Substitutions in a Minibinder Against a LuxR Family Regulator

The target is a LuxR family transcriptional regulator from Caballeronia grimmiae, and the sequence used may represent just one domain of it.

Target sequence: MVVKVMLVDDHQLIRAGIRALIDEIDGFAVVAETGTAEEALTLIDEHAPAMLVTDISLPGKSGLDLLLQLRERKSDVRKVVLSMHATPDFVLSALKAGANGYLVKDAAAVELEIALRAVMLGQSYLSPAISGMVVTQMLAQGESVDLSDRLVPRPPEPIVPTRSARPVAELTPRQLQILTMIAQGQSTKEIAWSLELSVKTIETHRLQLMQRLGIRDVAGLTLYAVKNQLIAA

The binder is a helical miniprotein of 79 residues.

Starting binder: SEPFRVFFAEASRLRKMLDRIIEEIMEEYGGDEELYRALEEAEYNIKYSVFSELNELFEKGELTVEKIIETFDKVMRAL

Co-folded model of the target and the binder:
Amino acid sequence: MVVKVMLVDDHQLIRAGIRALIDEIDGFAVVAETGTAEEALTLIDEHAPAMLVTDISLPGKSGLDLLLQLRERKSDVRKVVLSMHATPDFVLSALKAGANGYLVKDAAAVELEIALRAVMLGQSYLSPAISGMVVTQMLAQGESVDLSDRLVPRPPEPIVPTRSARPVAELTPRQLQILTMIAQGQSTKEIAWSLELSVKTIETHRLQLMQRLGIRDVAGLTLYAVKNQLIAA
Amino acid sequence: SEPFRVFFAEASRLRKMLDRIIEEIMEEYGGDEELYRALEEAEYNIKYSVFSELNELFEKGELTVEKIIETFDKVMRAL
Repeated sequence: MVVKVMLVDDHQLIRAGIRALIDEIDGFAVVAETGTAEEALTLIDEHAPAMLVTDISLPGKSGLDLLLQLRERKSDVRKVVLSMHATPDFVLSALKAGANGYLVKDAAAVELEIALRAVMLGQSYLSPAISGMVVTQMLAQGESVDLSDRLVPRPPEPIVPTRSARPVAELTPRQLQILTMIAQGQSTKEIAWSLELSVKTIETHRLQLMQRLGIRDVAGLTLYAVKNQLIAA
Repeated sequence: SEPFRVFFAEASRLRKMLDRIIEEIMEEYGGDEELYRALEEAEYNIKYSVFSELNELFEKGELTVEKIIETFDKVMRAL
């Protein structure tokens, strides 16, 4: 008997990739897919899947809302979350909402078959990448975390922002210094040498700059610095 | 099938690199939860940017193995 799987993810590339992975797993078949939690409920009624593989960061209603509605309906569908979020808050919220498994999307090629088979046997599955921090947070017990604004898909900030995008004044003095040096074309090693810091420390600042400014690569950081007149063009 | 296999292989490679960087930073700076959350948010934003760029190419029918490798390599070299 083939396990009927339904996929929910708003990114068509990810959805197609996960479908391709599942098609190679003996005993499993994708019978429906969608990009929204709302449509997923309709398709579950129509296709009666045994298993749901869903993202939680969906447009409109979240994947957590989908899990909660299935729990309210006392559905027997096995629920596996496949997410880009790896922090304990997201994992614990999904488990509390009724998820039987939680995987990170970038581990799907290695872990998906094992996770699906384990969940169909009535076991729970957590990606090794997240399990340690989840145990630590479970032992801390008792705090609710509101994830509503963190569950909305977060598009990247434009690489070349308008003049009114993120203002330079929100950067710390060290972040501004490092941004200026990056924009001047200095390598991570040169910046580390100049500031008498480790290469690892400069990598941290780069990651934090990219996140704080919403800029996803060094070229974007350089253009931002030129556009905000931190350096000459 | 091959583009998807390459995509997941490169995504796994990027995650391993980012995880190593985060782990080293957490050791160097004493590892408080506020720093960890900031680094995880940065990791999420970096991965989201790559996945979204490649997803746009996929939706246009323009995704190739070469574009996948180029996009991941550009980000990994920046780290």

The site on the target combines a largely nonpolar helical face, running from Gln12 to Leu21, with neighboring surface around Met84, His85 and the acidic Asp106. The binder covers it with its first two helices. All structures and binding outcomes described here are computational estimates, and none has been measured. Each mutant is made from, and compared with, the best design so far, called the template. Substitutions always refer to the binder.

The mutant p.Arg37Tyr/p.Ala38Glu/p.Lys47Met/p.Glu59Lys alters the second helix. Arg37 forms a salt bridge with target Asp89 but lies near the like-charged target Arg150, and Ala38 has no stable partner. Lys47 pairs with target Asp106, and Glu59 rests on target Gln12. For this binder, the combination is predicted to help binding, and it becomes the template. In a shifted pose, Tyr37 grazes Asp89, Glu38 forms a salt bridge with target Arg212, and Met47 and Lys59 keep their predecessors' partners. Relief of repulsion and the new ion pair may outweigh the lost salt bridges, although no single substitution can be credited.

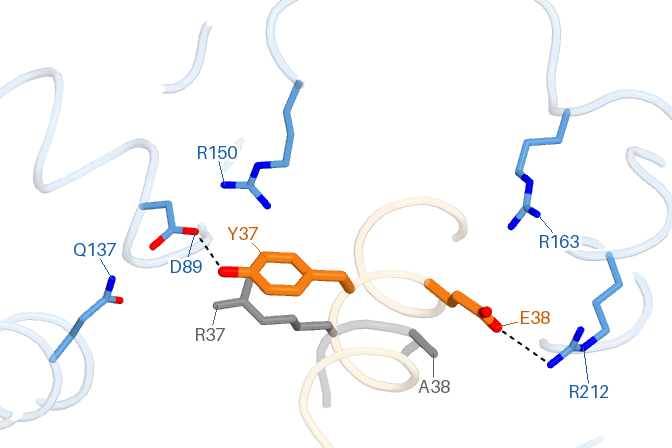
Substitutions p.Arg37Tyr/p.Ala38Glu near target Asp89, Arg150 and Arg212, with old side chains gray, new ones orange and target residues blue. Each close-up shows one of several predicted models, with close polar atoms joined by dashes; the description keeps to bonds found in a majority of the models.

In p.Tyr44Arg/p.Phe51Asn, two aromatic residues of the second helix are replaced. Tyr44 lies against target Met84 and His85, and Phe51 against target Ile14 and Met84. This mutant's engagement with the target likely fades in the prediction. Arg44 retains only His85, Asn51 turns to target His11, and the binder moves. Neither now covers Met84, suggesting that polar side chains serve this nonpolar patch poorly.

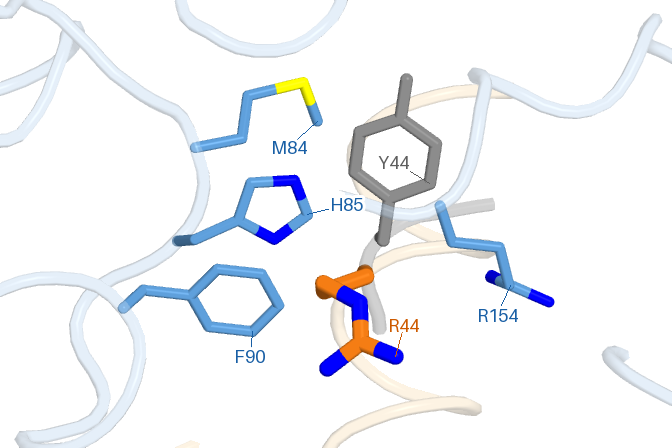
Substitution p.Tyr44Arg beside target Met84 and His85.

The mutant p.Phe8Glu/p.Lys59Gly changes both interface helices. Phe8, on the first, sits among target Gly17, Ile18, Leu21, Lys105, Ala108 and Ala109, while Lys59 touches target Gln12. The computed change in binding is a decrease. Glu8 hydrogen-bonds to the backbone of the two alanines but leaves Gly17, Ile18 and Leu21, and binder Phe4 slides toward the vacated surface. Gly59 scarcely reaches Gln12. A carboxylate is probably a poor replacement for a ring in this nonpolar hollow, and glycine may also loosen the helix.

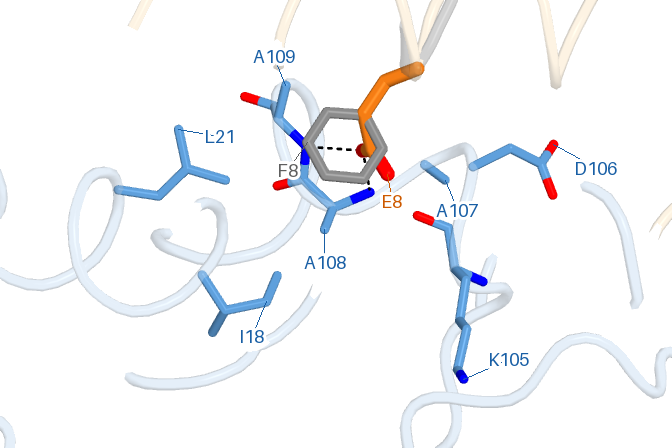
Substitution p.Phe8Glu among target Ile18, Leu21, Asp106, Ala108 and Ala109.

In p.Phe7Tyr/p.Arg15Lys/p.Glu38Lys/p.Leu63Trp, every replaced residue contacts the target. Phe7 covers target Leu13 and Ile14, Glu38 pairs with target Arg212, and Leu63, in a loop, touches Leu13. Arg15 forms a salt bridge with target Asp106 and a hydrogen bond to the backbone of target Met84. Together, the substitutions give a predicted affinity that is severely compromised. The pose shifts, Tyr7 and Trp63 touch only Leu13, and Lys38 has no partner. Lys15 still reaches Asp106 but makes neither of arginine's polar interactions. Charge alone may be insufficient here, since a guanidinium group can bridge acceptors that a single amine cannot easily span.

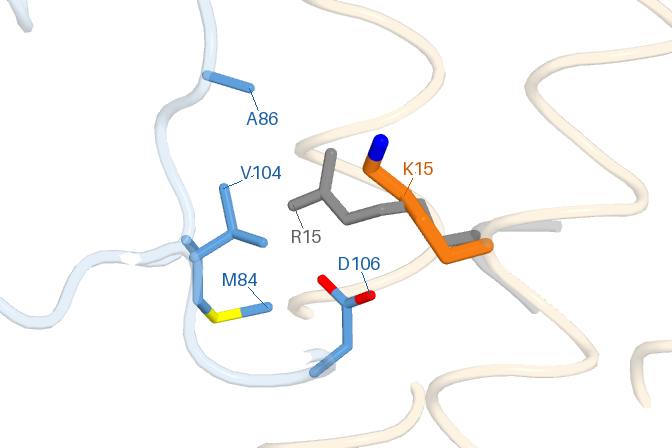
Substitution p.Arg15Lys near target Met84, Val104 and Asp106.

The mutant p.Arg5Val/p.Leu63Lys addresses the margins of the interface. Arg5 lies along target Leu21 and forms a salt bridge with target Glu24, while Leu63 meets target Leu13. Given these substitutions, modelled binding drops. Neither new residue holds a stable contact, and the displaced binder picks up target Arg216 instead. Valine is presumably too short for Leu21 and cannot pair with Glu24, while lysine is a poor match for Leu13.

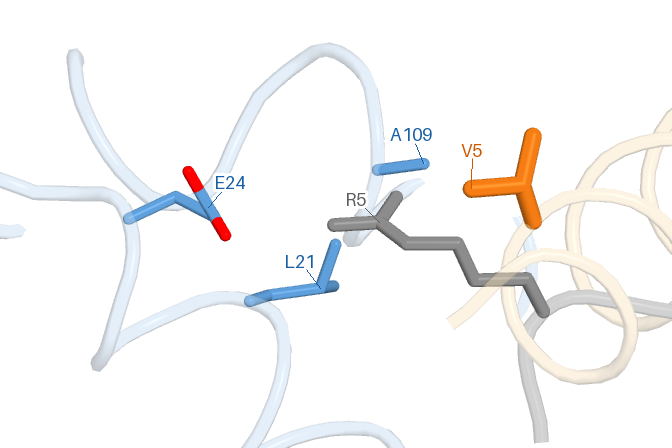
Substitution p.Arg5Val near target Leu21 and Glu24.

The mutant p.Phe8Tyr/p.Phe58Tyr adds a hydroxyl to each of two rings. Phe8 fills the hollow between target Ile18 and Ala108, and Phe58 lies on target Gln12, Leu13 and Ala16. The pair is predicted to reduce affinity for the target. Tyr58 keeps the same partners, whereas Tyr8 loses target Ile18, Lys105 and Ala108 as the pose adjusts. Position 8 is therefore the likelier cause, perhaps because the hollow does not accommodate a polar tip.

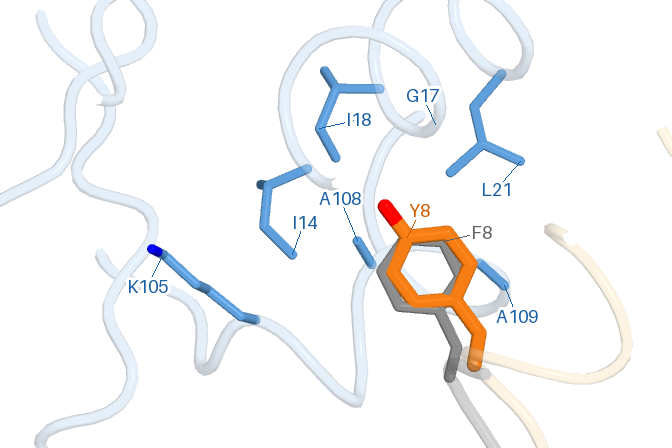
Substitution p.Phe8Tyr among target Gly17, Ile18, Leu21, Ala108 and Ala109.

In p.Phe8Leu/p.Tyr36Met/p.Asn55Arg/p.Lys59Glu, the ring in that hollow is exchanged along with three residues of the second helix. Tyr36 only brushes target Thr87, Pro88 and Met133, and Lys59 touches target Gln12. Asn55 rests against target His11 and Leu13 and hydrogen-bonds to the backbone of Gln12 and Leu13. For this binder, the set is expected to hinder binding greatly. The complex cannot be modelled with confidence, so there are no new contacts to interpret. Disturbing both Phe8 and Asn55 is a plausible but unproven cause.

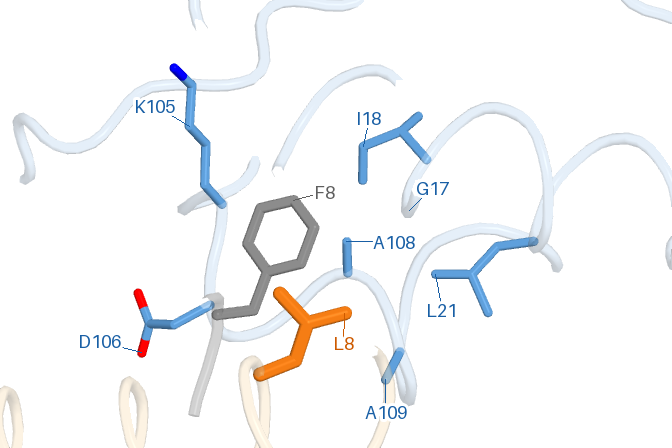
Substitution p.Phe8Leu with target Gly17, Ile18, Leu21 and Ala108.

The mutant p.Arg5Lys/p.Asn55Thr retains the general character of both residues. Arg5 pairs with target Glu24, and Asn55 binds the backbone of target Gln12 and Leu13. Its modelled engagement with the target likely weakens. Lys5 preserves the salt bridge and the contact with target Leu21. Thr55 stays beside target His11 and Leu13, but the hydrogen bonds disappear and the pose changes. Asparagine's amide seems to have the reach and geometry needed at the start of this target helix.

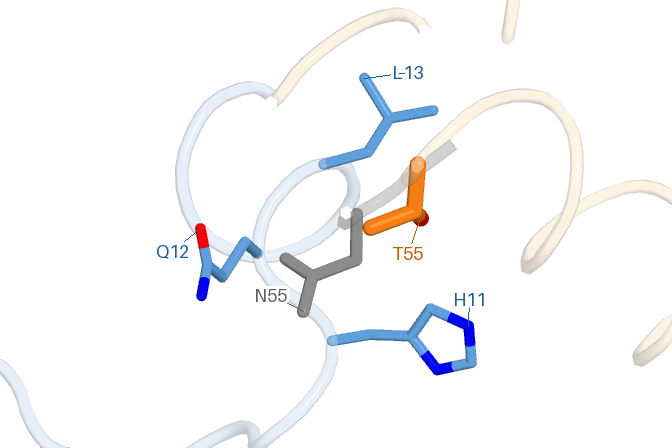
Substitution p.Asn55Thr beside target His11, Gln12 and Leu13.

The mutant p.Glu40Asn/p.Glu41Asn removes two negative charges from the second helix. Glu40 touches target Thr87, and Glu41 touches target Arg163. The calculation shows essentially no change in binding, and the template is retained. Asn40 keeps Thr87, while Asn41 has no lasting partner. Neither glutamate formed a salt bridge, which may explain why their charges seem dispensable.

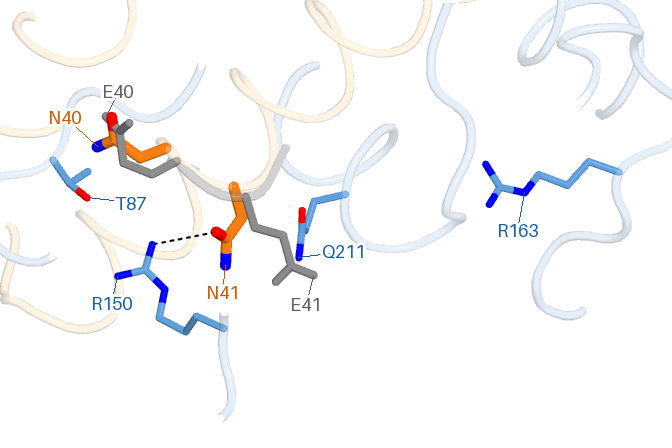
Substitutions p.Glu40Asn/p.Glu41Asn near target Thr87 and Arg163.

In p.Tyr44Ser/p.Leu54Tyr, one side chain shrinks and another grows. Tyr44 covers target Met84 and His85, while Leu54 makes only glancing contact with target Leu13. The resulting affinity is predicted to be compromised. Ser44 hydrogen-bonds to the Met84 backbone but gives up the ring's packing, and Tyr54 gains nothing on Leu13. The pose shifts, loosening several contacts of the first helix. As with arginine at position 44, the loss of aromatic cover over Met84 is a reasonable explanation.

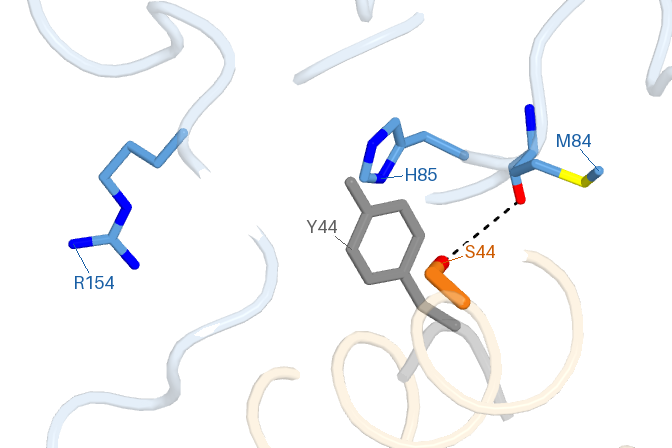
Substitution p.Tyr44Ser beside target Met84 and His85.

The mutant p.Phe51Val/p.Leu54Ala trims two nonpolar side chains on the second helix. Phe51 contacts target Ile14 and Met84, and Leu54 skims target Leu13. Given this pair, predicted binding rises, and the mutant becomes the template. Val51 keeps both partners and adds target His11, while Ala54 remains marginal. Binder Tyr48 now also rests on His11, and binder Ser52 hydrogen-bonds to it. Less bulk may let the helix settle against His11 while valine, unlike asparagine, preserves the nonpolar contacts. The two substitutions are not tested separately.

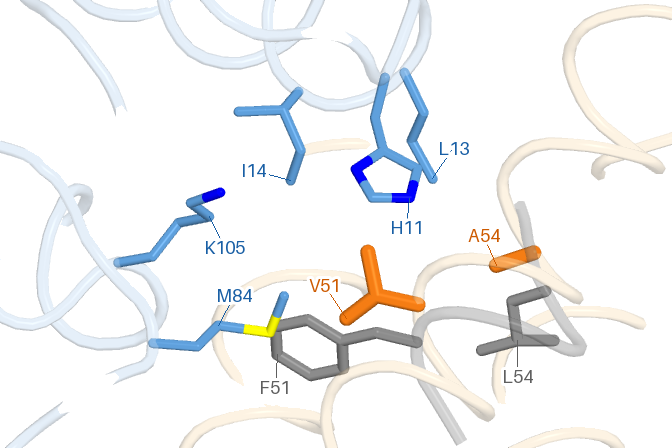
Substitutions p.Phe51Val/p.Leu54Ala with target His11, Leu13, Ile14 and Met84.

In p.Phe4Trp/p.Tyr37Phe/p.Glu38Lys/p.Asn45Ser, Phe4 starts out lying across target Leu13, Ala16, Gly17 and Ala20. Tyr37 touches target Thr87 and Asp89 in the current template, where neither Glu38 nor Asn45 has a stable partner. The substitutions sharply reduce computed affinity for the target. In an altered pose, Trp4 leaves Leu13 and Ala16 for target Leu21, Phe37 and Lys38 make no lasting contact, and Ser45 meets target Gln211. The larger indole may fit poorly on the shallow surface formed by glycine and alanines, and the loss of Tyr37's contacts may add to the cost.

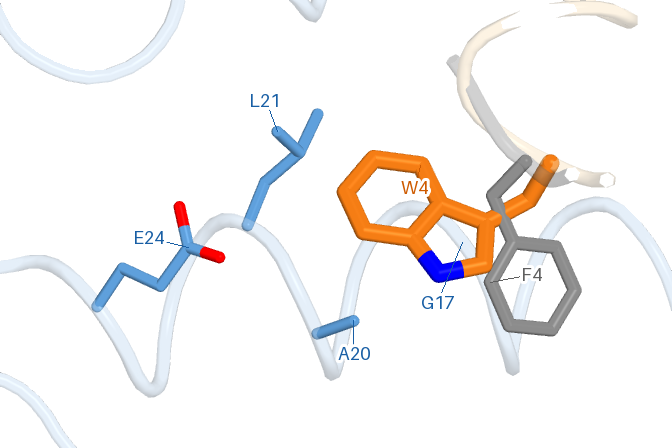
Substitution p.Phe4Trp near target Gly17, Ala20 and Leu21, with the old binder laid onto the new pose.

The mutant p.Gly30Asn/p.Tyr48Lys/p.Ser52Asp/p.Lys59Glu includes a loop residue, Gly30, that does not engage the target. Tyr48 contacts target His11 and Met84, Ser52 hydrogen-bonds to His11, and Lys59 touches target Gln12. For this binder, the set is predicted to be about binding-neutral, and it is not carried forward. Asn30 remains free, while Lys48 keeps Met84, Asp52 keeps the hydrogen bond and Glu59 keeps Gln12. These positions appear tolerant, although new interactions of binder Ser49 and Glu53 with target Arg216 could mask a small loss.

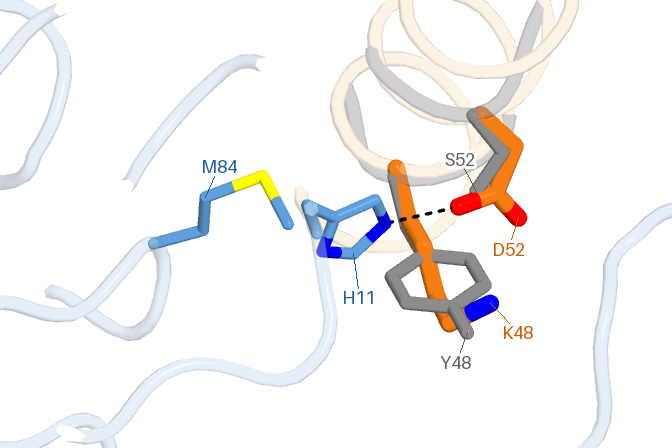
Substitutions p.Tyr48Lys/p.Ser52Asp beside target His11 and Met84, with the old binder laid onto the new pose.

In p.Leu18Met/p.Glu24Tyr/p.Leu63Val/p.Leu79Ile, most changes lie outside the main site. Binder Leu18 and Leu79 graze target Leu207, binder Glu24 has no stable partner, and Leu63 rests on target Leu13. Engagement with the target likely fades in the model. The binder shifts, and Tyr24 packs and hydrogen-bonds around target Gln186, Thr188 and Arg206. Ile79 meets target Leu223, and Met18 brushes target Val218. Meanwhile Val63 nearly loses Leu13, and binder Lys59 leaves target Gln12. The distant contacts apparently do not compensate for a looser hold on the main site.

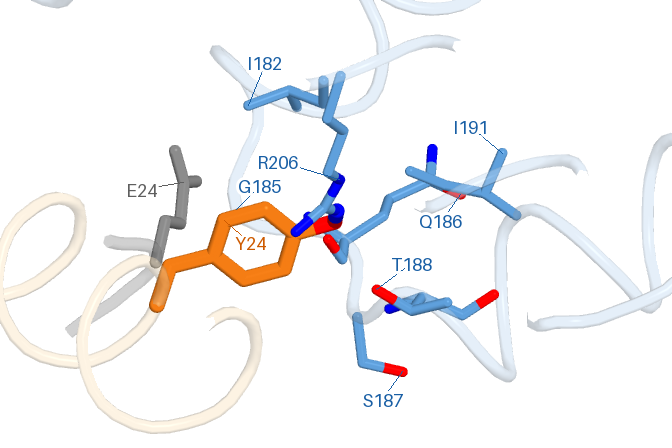
Substitution p.Glu24Tyr near target Gln186, Thr188 and Arg206, with the old binder laid onto the new pose.

The mutant p.Ala11Glu/p.Glu34Met/p.Leu39Lys/p.Leu79Ile spans much of the binder. Ala11 sits against target Asp106, Glu34 has no lasting target contact, and Leu39 and Leu79 lightly touch target Leu207. The predicted change in binding is a large decrease. No reliable pose emerges, so any explanation is tentative. Glu11 would place a larger, negative side chain against Asp106, and Lys39 might disturb the binder's own packing.

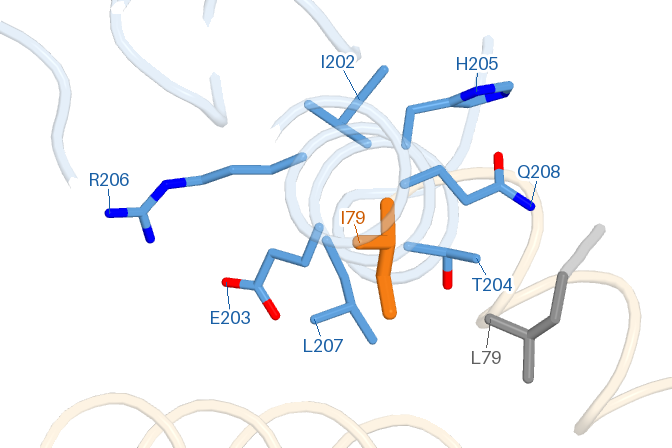
Substitution p.Leu79Ile near the target stretch from Ile202 to Gln208, with the mutant laid onto the template's pose.

In p.Phe8Tyr/p.Ile21Leu/p.Glu38Arg/p.Val50Leu, only Phe8 begins with stable contacts, to target Gly17, Ile18, Leu21, Ala108 and Ala109. The substitutions give a modelled affinity that is compromised. The pose shifts and Tyr8 retains just Leu21 and Ala109, while the other new residues stay off the target. This repeats the earlier pattern and strengthens the inference that the hollow prefers an unsubstituted phenyl ring.

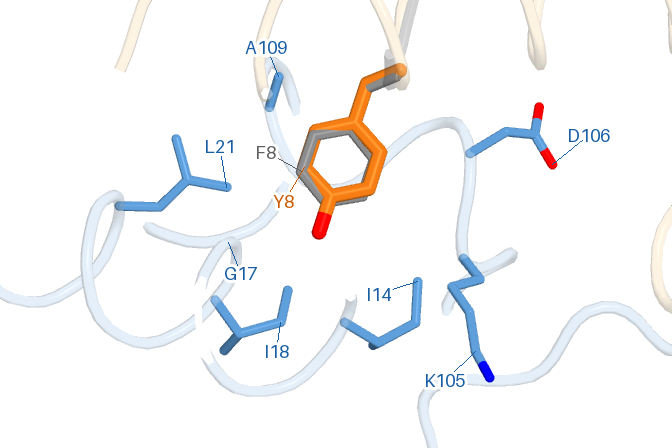
Substitution p.Phe8Tyr among target Gly17, Ile18, Leu21 and Ala109, with the old binder laid onto the new pose.

In p.Arg15Asn/p.Tyr37His/p.Leu39Tyr/p.Ala78Gln, Arg15 initially links target Asp106 to the backbone of target Met84. Tyr37 contacts target Thr87 and Asp89, Leu39 grazes target Leu207, and Ala78 has no partner. With these changes, computed binding drops. Asn15 touches Asp106 without either polar interaction, and His37 hardly reaches Asp89. In the shifted pose Tyr39 leans on Leu207 and Gln78 brushes target Thr188, probably too little to replace the arginine's bridge.

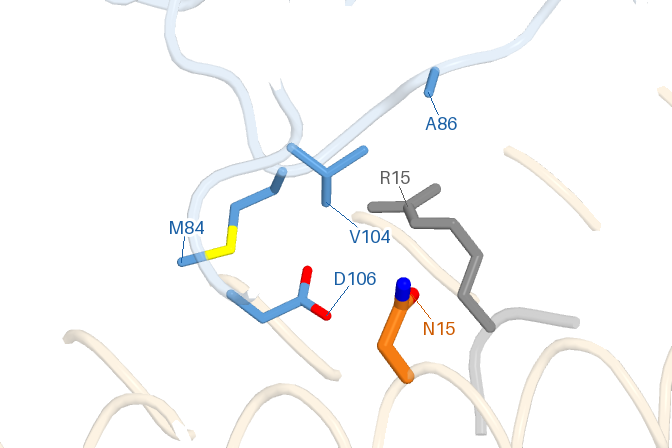
Substitution p.Arg15Asn near target Met84 and Asp106.

The mutant p.Arg15Tyr/p.Glu38Lys replaces the same bridging arginine, together with Glu38, which has no stable partner in this template. The pair is predicted to reduce affinity for the target. The pose moves, Lys38 remains free, and Tyr15 lies against target Val104 and Asp106 without the salt bridge or the hydrogen bond to target Met84. Lysine, asparagine and tyrosine all lose these interactions, which points to a specific need for arginine.

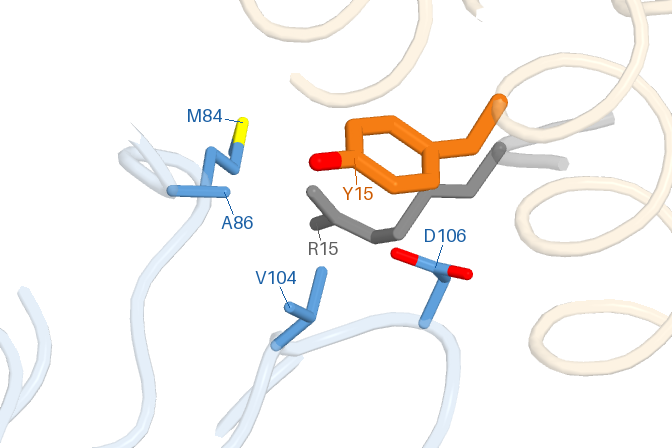
Substitution p.Arg15Tyr near target Met84, Val104 and Asp106.

The best design overall carries p.Arg37Tyr/p.Ala38Glu/p.Lys47Met/p.Phe51Val/p.Leu54Ala/p.Glu59Lys. Its interface is modelled with confidence, and it is predicted to bind better than the starting design.

Final binder: SEPFRVFFAEASRLRKMLDRIIEEIMEEYGGDEELYYELEEAEYNIMYSVVSEANELFKKGELTVEKIIETFDKVMRAL

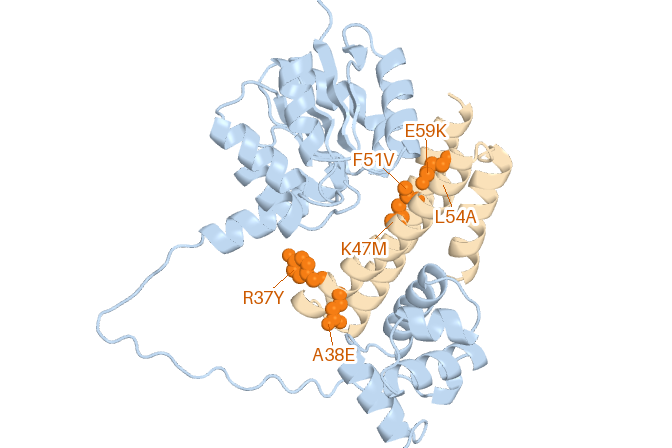
The whole final complex, with the target pale blue, the binder pale orange and side chains that differ from the start shown as orange spheres.

Because every mutant combines substitutions, preferences at single positions remain inferences. On the binder's first helix, the predictions favor phenylalanine at positions 4, 7 and 8 to cover the target's nonpolar face from Leu13 to Leu21 and the hollow beside Ala108. They also favor a long, positive side chain at position 5 for target Glu24, a small residue at 11 beside target Asp106, and arginine at 15 to join Asp106 to the Met84 backbone.

On the second helix, they favor tyrosine at 44 over target Met84 and His85, a compact nonpolar residue at 51 with a small neighbor at 54, and asparagine at 55 for the backbone of target Gln12 and Leu13. Leucine at 63 completes the cover of Leu13, while positions 40, 41, 48, 52 and 59 appear more permissive. The predictions argue against adding polarity or bulk to the first helix's phenyl rings, placing an acid against Asp106, and trading contacts at the main site for new ones at its periphery.